# Side chains at the interface of a 4VR domain minibinder

The target is a 4-vinyl reductase (4VR) domain-containing protein from unclassified Chloroflexota.

Target sequence: MTYQSTLNCSGTMTDILLEGVRETIGIPEKNLLERSASVFENYINFDSHTQEELFNLLDKAPILFGERGSCGIAHRIGEASFRYFLRKNGKQYSLTENSYRLLNSQQRIVFGLNQLTEFAHQNCGACIEINQNENRWYWQVFANESVPYWNRLYSPYTFGLLREFFTWTSGGRYYLMEEETSDPGSDILFQIAINKKPLGN

Starting binder, 78 residues: MTEAERFVRVAAAVARLAYRHAGSRPLTPRERRLFRFLQDFFPPGGDSYSPAEIAAAAAFGSPEFLERYAERFLREAR

In silico complex, binder last:
């Protein structure tokens, strides 16, 4: 049996992840500060990867960087991925147009979140819903057949991607976010909860 | 004390100051960069770090980095 639905992510999605990895841990000058750099060097000099190779690399991250270290690195990979996405796909998703810039802050956030879910759906079949209450937005990722290529770093990767989006679209404001795991029996794989009031208010 | 232990102690001290100040006023660009580094590698509640975790953080920062970008926090906390 083929898993075309599980390998159904576009080359665009693979490129965004790869560039995130390259910017974060793949450039020799960035990762050679310490003795453990020899371990980093074993992973950093790939010019291209299949999705499977990238997943295998990310699966090894906790062994290489520890639990907290791998999450921190995944945050950075997600941030880099957002910057690459914006550069390559921002116009297609109406994020770099004057009409977006003229929206108020809340309108930009809601529109941008919806465009990011559309990108994920179109390029990987991801099932994501944006929900909210008075105080928080929720980026809810639902388990489906199209998401099996990610491992436990998918949540921290998403956290970093959203953190960079919020910083970019708000002109540098900082929104507190939390990664939340689902309850047993829930269709939700994980969610990112985002406080609507940025720090400094 | 080892260099790694000093790094963790400096990071922990700066983290307490940064988290305390995070809600009291707008963050400067330098402070935002510092806060992200701390959130990524020295999150609140952490107290003991493995050599692998320290090595990962050291790829993105150093005690000198923490002091340079946290100078404003430290000055205002006094």
């Amino acid at each position: 049996m083929t898993y075309q639905s599980t390998l159904n992510c576009s080359g665009t999605m693979t490129d965004i992840l790869l560039e995130g990895v390259r910017e974060t841990i793949g450039i020799p000058e960035k990762n050679l500060l310490e003795r453990s750099a020899s371990v980093f060097e074993n992973y950093i000099n790939f010019d291209s990867h299949t999705q499977e190779e990238l997943f295998n690399l990310l699966d090894k991250a906790p062994i290489l960087f520890g639990e907290r270290g791998s999450c921190g690195i995944a945050h950075r990979i997600g941030e880099a991925s957002f910057r690459y996405f914006l550069r390559k796909n921002g116009k297609q998703y109406s994020l770099t147009e004057n009409s977006y810039r003229l929206l108020n802050s809340q309108q930009r956030i809601v529109f941008g979140l919806n465009q990011l879910t559309e990108f994920a759906h179109q390029n990987c079949g991801a099932c994501i819903e944006i929900n909210q209450n008075e105080n928080r937005w929720y980026w809810q990722v639902f388990a489906n057949e199209s998401v099996p290529y990610w491992n436990r770093l998918y949540s921290p990767y998403t956290f970093g991607l959203l953190r960079e989006f919020f910083t970019w679209t708000s002109g540098g404001r900082y929104y507190l976010m939390e990664e939340e795991t689902s309850d047993p029996g829930s269709d939700i794989l994980f969610q990112i909860a985002i406080n609507k009031k940025p720090l400094g208010n | 004390m080892t260099e790694a232990e000093r790094f963790v102690r400096v990071a922990a001290a700066v983290a307490r100051l940064a988290y305390r100040h995070a809600g009291s006023r707008p963050l400067t660009p330098r402070e935002r960069r510092l806060f992200r580094f701390l959130q990524d590698f020295f999150p609140p509640g952490g107290d003991s770090y493995s050599p692998a975790e320290i090595a990962a953080a050291a790829a993105f920062g150093s005690p000198e980095f923490l002091e340079r970008y946290a100078e404003r926090f430290l000055r205002e906390a006094r």

The binder's second helix lies across the target, reaching from Tyr174 past Arg163 and Arg76 to Gly69. Its third helix and the preceding loop meet target residues around Phe65 and Arg68. Every structure and binding change here is computed, and none has been measured. Each trial's swaps are made in the parent sequence, the best design so far.

## 1. Positions 27 and 37

What do L27M and F37H do to predicted binding? They impair it severely, leaving no reliable pose. The binder's Leu27 only grazes target Tyr174 and Leu199, and its Phe37 grazes Arg76. Such light contacts do not explain the loss.

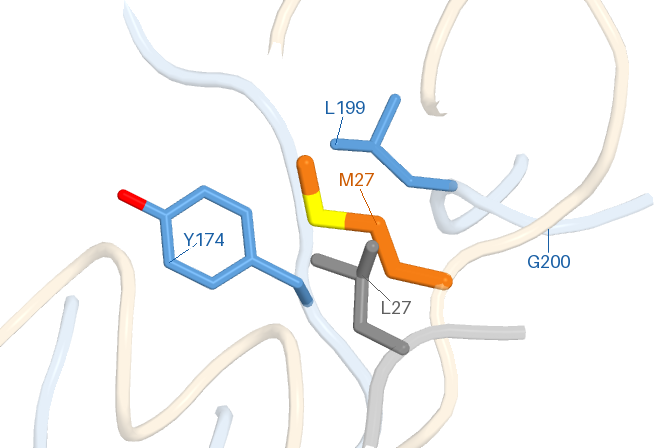
L27M overlaid on the parent pose near Tyr174 and Leu199, with the old side chain gray, the new orange and target residues blue. Each close-up shows one of several predicted models, with close polar atoms joined by dashes; some don't hold up in repeat predictions, and the text doesn't count them.

## 2. Positions 40 and 41

Is the D40Y, F41Y variant a stronger binder? No, it is predicted to be far weaker, with no dependable placement. The binder's Asp40 forms salt bridges with target Arg76 and Arg163 and hydrogen-bonds to His75, while its Phe41 covers Gly69, Gly72 and Ile73. Lost charge, added bulk or both could be responsible.

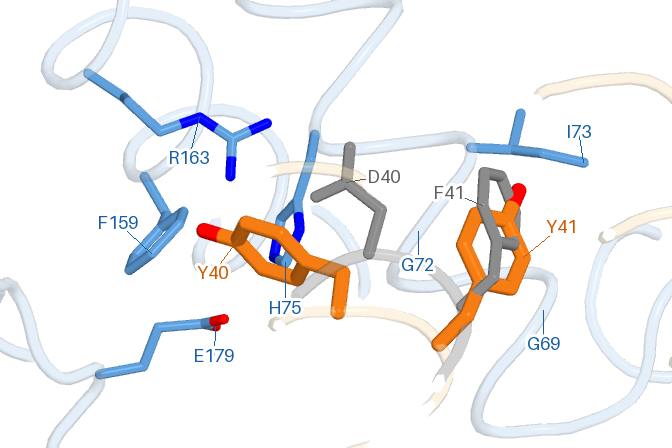
D40Y and F41Y overlaid on the parent pose near target Gly72, His75 and Arg163.

## 3. Positions 27, 32 and 40

Do L27Y, R32M and D40N undermine the parent sequence? Yes, modelled binding falls sharply and the pose becomes uncertain. Methionine lacks the polar tip of binder Arg32, which hydrogen-bonds to the target's Gly172 backbone. Asparagine keeps Asp40's size but cannot form salt bridges. Tyrosine's share in the loss is unknown.

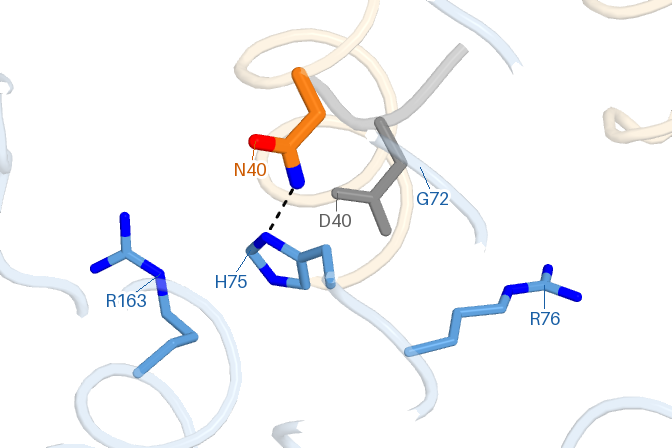
D40N beside target His75, Arg76 and Arg163.

## 4. Positions 41 and 58

Should F41Y with A58S be avoided? Yes, predicted binding drops steeply, and no convincing complex forms. Binder Ala58 has no steady target contact, so suspicion falls on the ring. Tyrosine's hydroxyl may suit the nonpolar surface at target Gly69, Gly72 and Ile73 poorly.

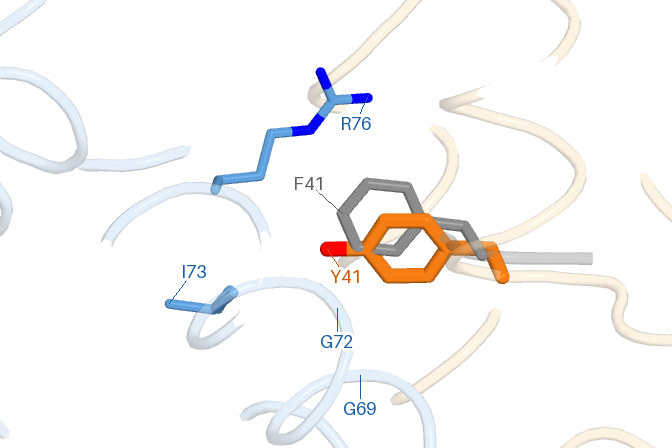
F41Y beside target Gly69, Gly72 and Ile73.

## 5. Positions 35 and 58

How do F35M and A58M compare with the parent sequence? Expected binding is about the same, and the parent stays. The binder's Phe35 rests against target Tyr174 and Leu199. Methionine keeps only Tyr174, suggesting that a flexible hydrophobic chain can suffice here. Position 58 still has no steady partner.

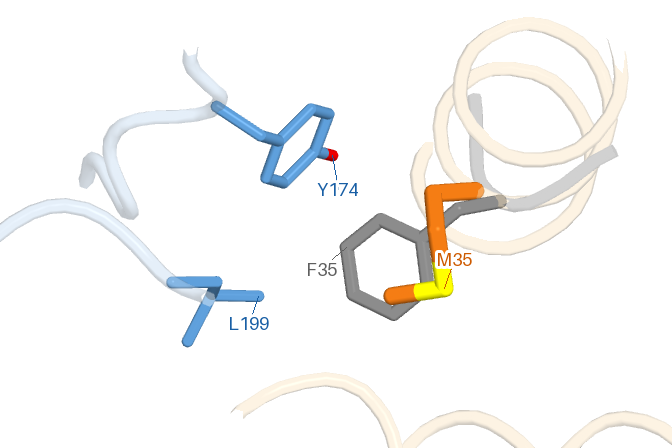
F35M beside target Tyr174 and Leu199.

## 6. Positions 26 and 39

Do P26G and Q39R make a stronger binder? No, the prediction is weaker binding, in a different pose. The binder's Gln39 hydrogen-bonds to target Tyr174, and its Pro26 brushes Gly200. Neither replacement holds a steady contact. The lost bond may matter, as may a loop loosened by glycine.

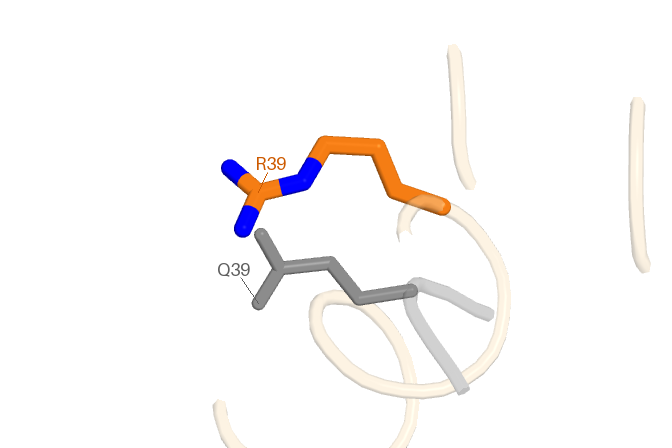
Q39R with the old binder overlaid on the new pose, and no target residue close enough to draw.

## 7. Positions 52 and 53

Do A52L and E53Q undercut the existing interface? Yes, heavily in the prediction, which settles on no firm pose. Binder Glu53 engages target Arg68 through a salt bridge and a backbone hydrogen bond, and glutamine removes its charge. Leucine may also crowd target Phe65, where Ala52 sits.

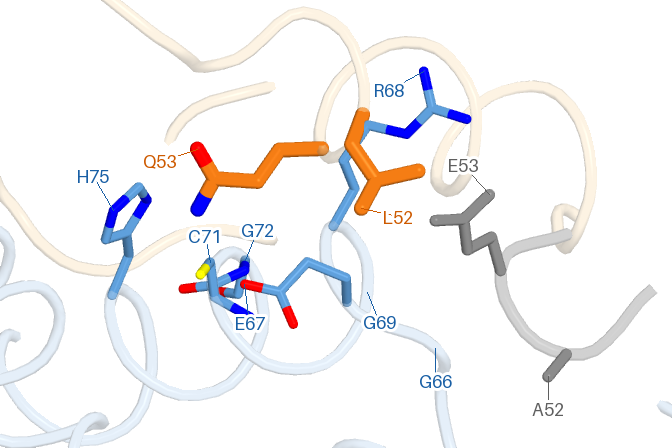
E53Q and A52L overlaid on the parent pose near target Gly66, Arg68 and Gly69.

## 8. Positions 37, 49 and 60

Are F37Y, Y49R and F60N swaps to avoid? Together, yes: computed binding is far poorer, with no trustworthy pose. The binder's Tyr49 leans on target Arg68, so arginine could bring repulsion. Asparagine removes the ring that Phe60 lays against target Ile73 and Arg76. Position 37 has little contact to lose.

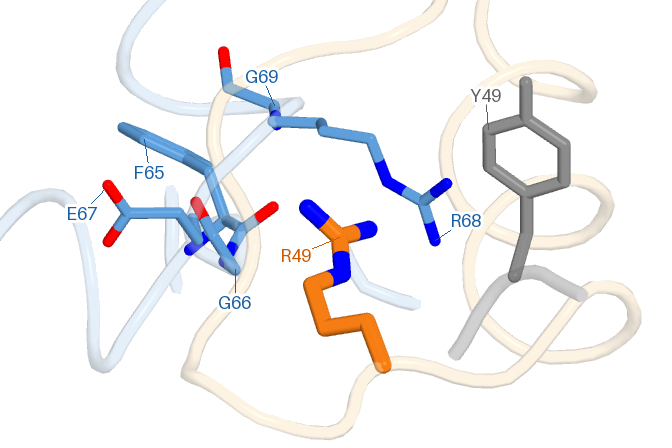
Y49R overlaid on the parent pose near target Glu67 and Arg68.

## 9. Positions 40, 53 and 58

What should we expect from D40S, E53W and A58K? Much weaker predicted binding, with the placement unresolved. The binder loses the acids that pair with target Arg68, Arg76 and Arg163, and gains a lysine away from the interface. Poorer charge matching is a plausible cause.

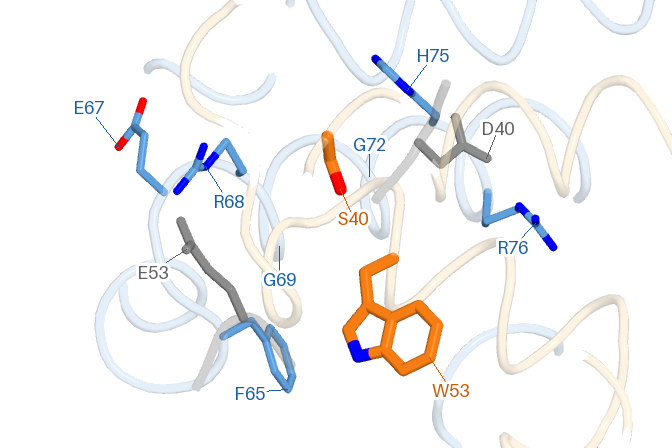
D40S and E53W overlaid on the parent pose near target Arg68, His75 and Arg76.

## 10. Positions 40 and 52

Does the D40N, A52R variant bind more tightly? No, it is modelled as far weaker, without a credible pose. Binder Asp40's charge is gone again, while a long, positive side chain replaces the alanine against target Phe65. Either could be costly.

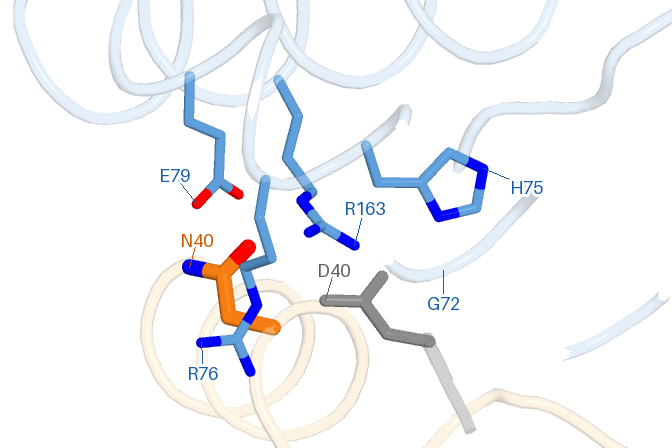
D40N overlaid on the parent pose near target His75, Arg76 and Arg163.

## 11. Positions 22, 27 and 53

Do A22I, L27I and E53D undermine what the parent sequence does well? No, they are predicted to build on it, and this variant becomes the parent.

Two glancing loop contacts become firmer: binder Ile22 nestles against target Leu176 and Leu199, and Ile27 against Tyr174 and Leu199. The binder's Asp53 gives up the Arg68 salt bridge but hydrogen-bonds to the backbone of target Glu67, Arg68 and Gly69. These residues begin a helix, where exposed backbone NH groups typically welcome a short acid. Binder Ala56 also now meets Gly69. No single swap can be credited.

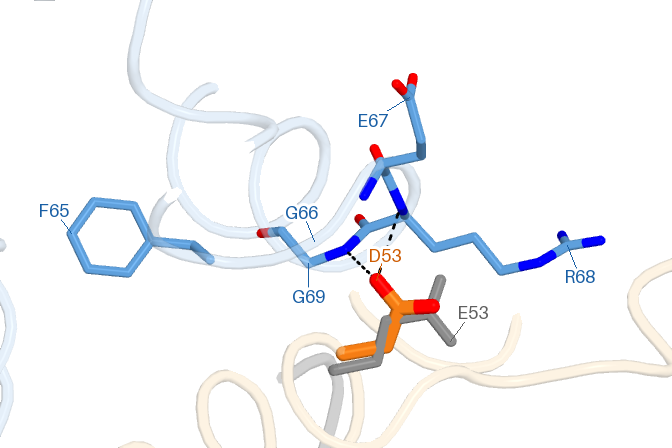
E53D beside target Glu67, Arg68 and Gly69.

## 12. Positions 27, 36 and 53

Should we steer clear of I27Y, R36Q and D53Y? Yes, expected binding plunges and the pose is in doubt. Binder Arg36 sits near target Arg76 and Arg163 but forms a salt bridge with Glu79, which glutamine cannot. The tyrosines replace the compact Ile27 and the backbone-binding Asp53, so several losses may combine.

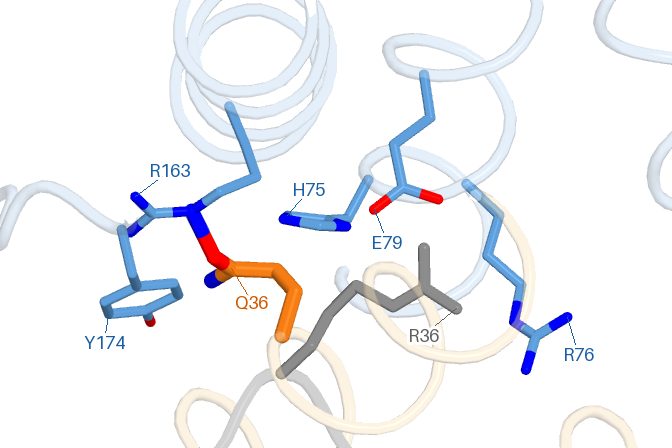
R36Q beside target Arg76, Glu79 and Arg163.

## 13. Positions 41 and 48

Where do F41V and S48T leave predicted binding? Far below the parent sequence, with no secure pose. Valine is probably too short to cover target Gly69, Gly72 and Ile73. Binder Ser48 bonds to target Arg68 through its backbone, so any harm from threonine may be indirect.

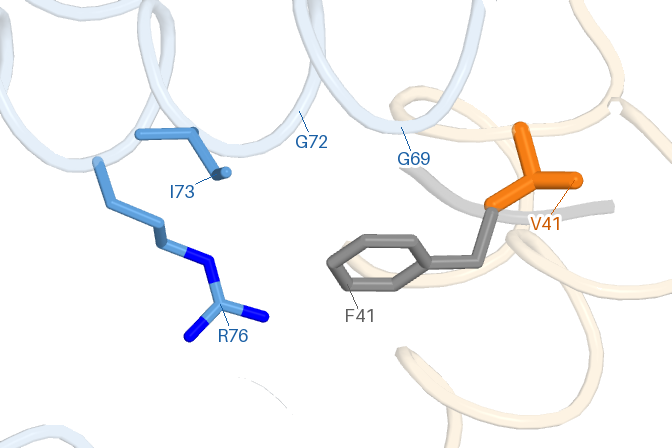
F41V beside target Gly69, Gly72 and Ile73.

## 14. Positions 37, 41 and 47

Is the F37Y, F41L, D47R variant stronger? No, it is computed to be much weaker and cannot be placed reliably. Leucine is hydrophobic but lacks binder Phe41's flat face, which may suit the target's glycines. The binder's Phe37 and Asp47 only skim the target, though Arg47 could repel its Arg68.

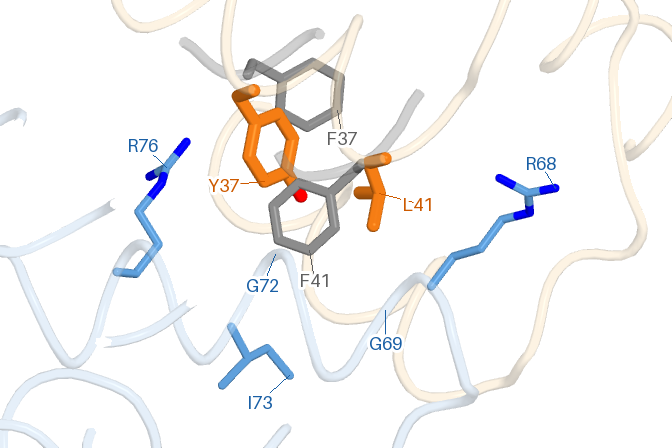
F41L and F37Y overlaid on the parent pose near target Gly69, Gly72 and Arg76.

## 15. Positions 35, 56 and 59

Do F35L, A56D and A59D erode the interface? Yes, the predicted loss is large and no clear pose emerges. Binder Ala56 lies against target Gly69, and Ala59 against Lys30 and Leu32, so aspartates may bury charge in tight spaces. Leucine may also cover target Tyr174 less well than Phe35 does.

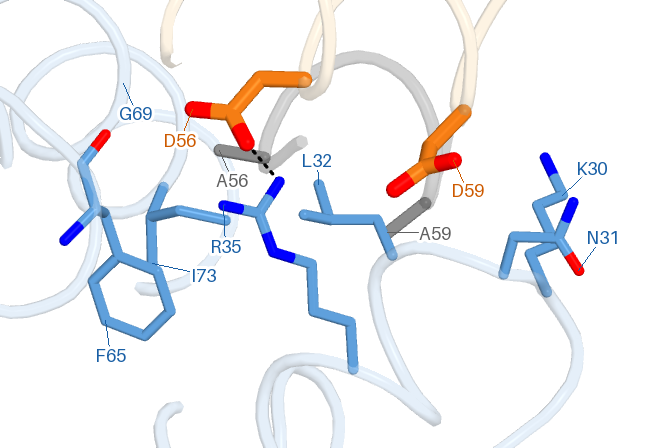
A56D and A59D near target Lys30, Leu32 and Gly69.

## 16. Positions 12 and 56

Should A12L and A56T be avoided? No, they boost predicted binding, and both are kept. Binder Thr56 retains alanine's contact with target Gly69, adds Phe65 and Ile73, and hydrogen-bonds to Arg35 and the Phe65 backbone. Its methyl and hydroxyl seem to suit this mixed surface, although binder Phe41 loses touch with Ile73. Position 12 has no steady target contact before or after, but leucine could help through the fold.

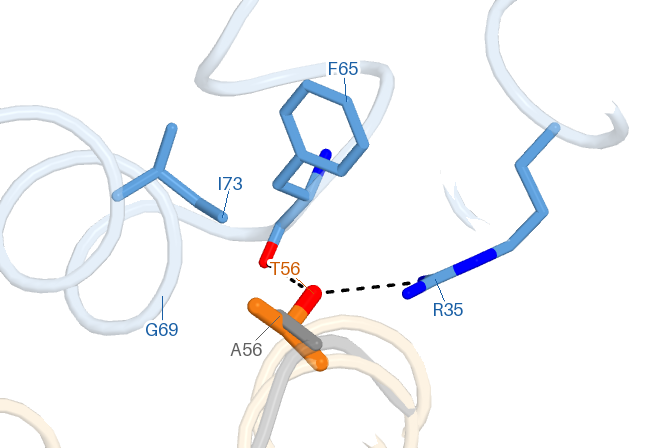
A56T beside target Arg35, Phe65, Gly69 and Ile73.

## What this target wants

The best design carries A12L, A22I, L27I, E53D and A56T. It is predicted to bind far better than the start, with a confidently modelled interface.

Final sequence: MTEAERFVRVALAVARLAYRHIGSRPITPRERRLFRFLQDFFPPGGDSYSPADIATAAAFGSPEFLERYAERFLREAR

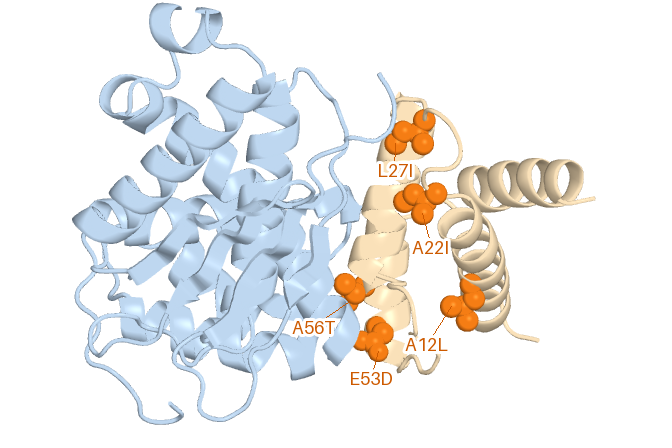
The final complex, with the target pale blue, the binder pale orange and changed side chains as orange spheres.

Because the swaps came in groups, individual preferences are inferred. In the binder's second helix, the predictions favor Asp40 facing target Arg76 and Arg163, Arg36 facing Glu79 and Glu164, and Phe41 flat over Gly69 and Gly72. Binder Arg32 and Gln39 add hydrogen bonds around target Gly172 and Tyr174.

Toward the target's Tyr174, Leu176 and Leu199 patch, they favor isoleucines at binder positions 22 and 27, with phenylalanine or methionine at 35. In the third helix, they favor a short acid at 53 for the target's backbone, threonine at 56, alanine at 59 and a hydrophobic ring at 60.

They disfavor removing the charge at binder positions 36, 40 or 53, replacing Phe41, adding bulk at 52, putting acids at 56 and 59, and bringing positive charge near the target's Arg68.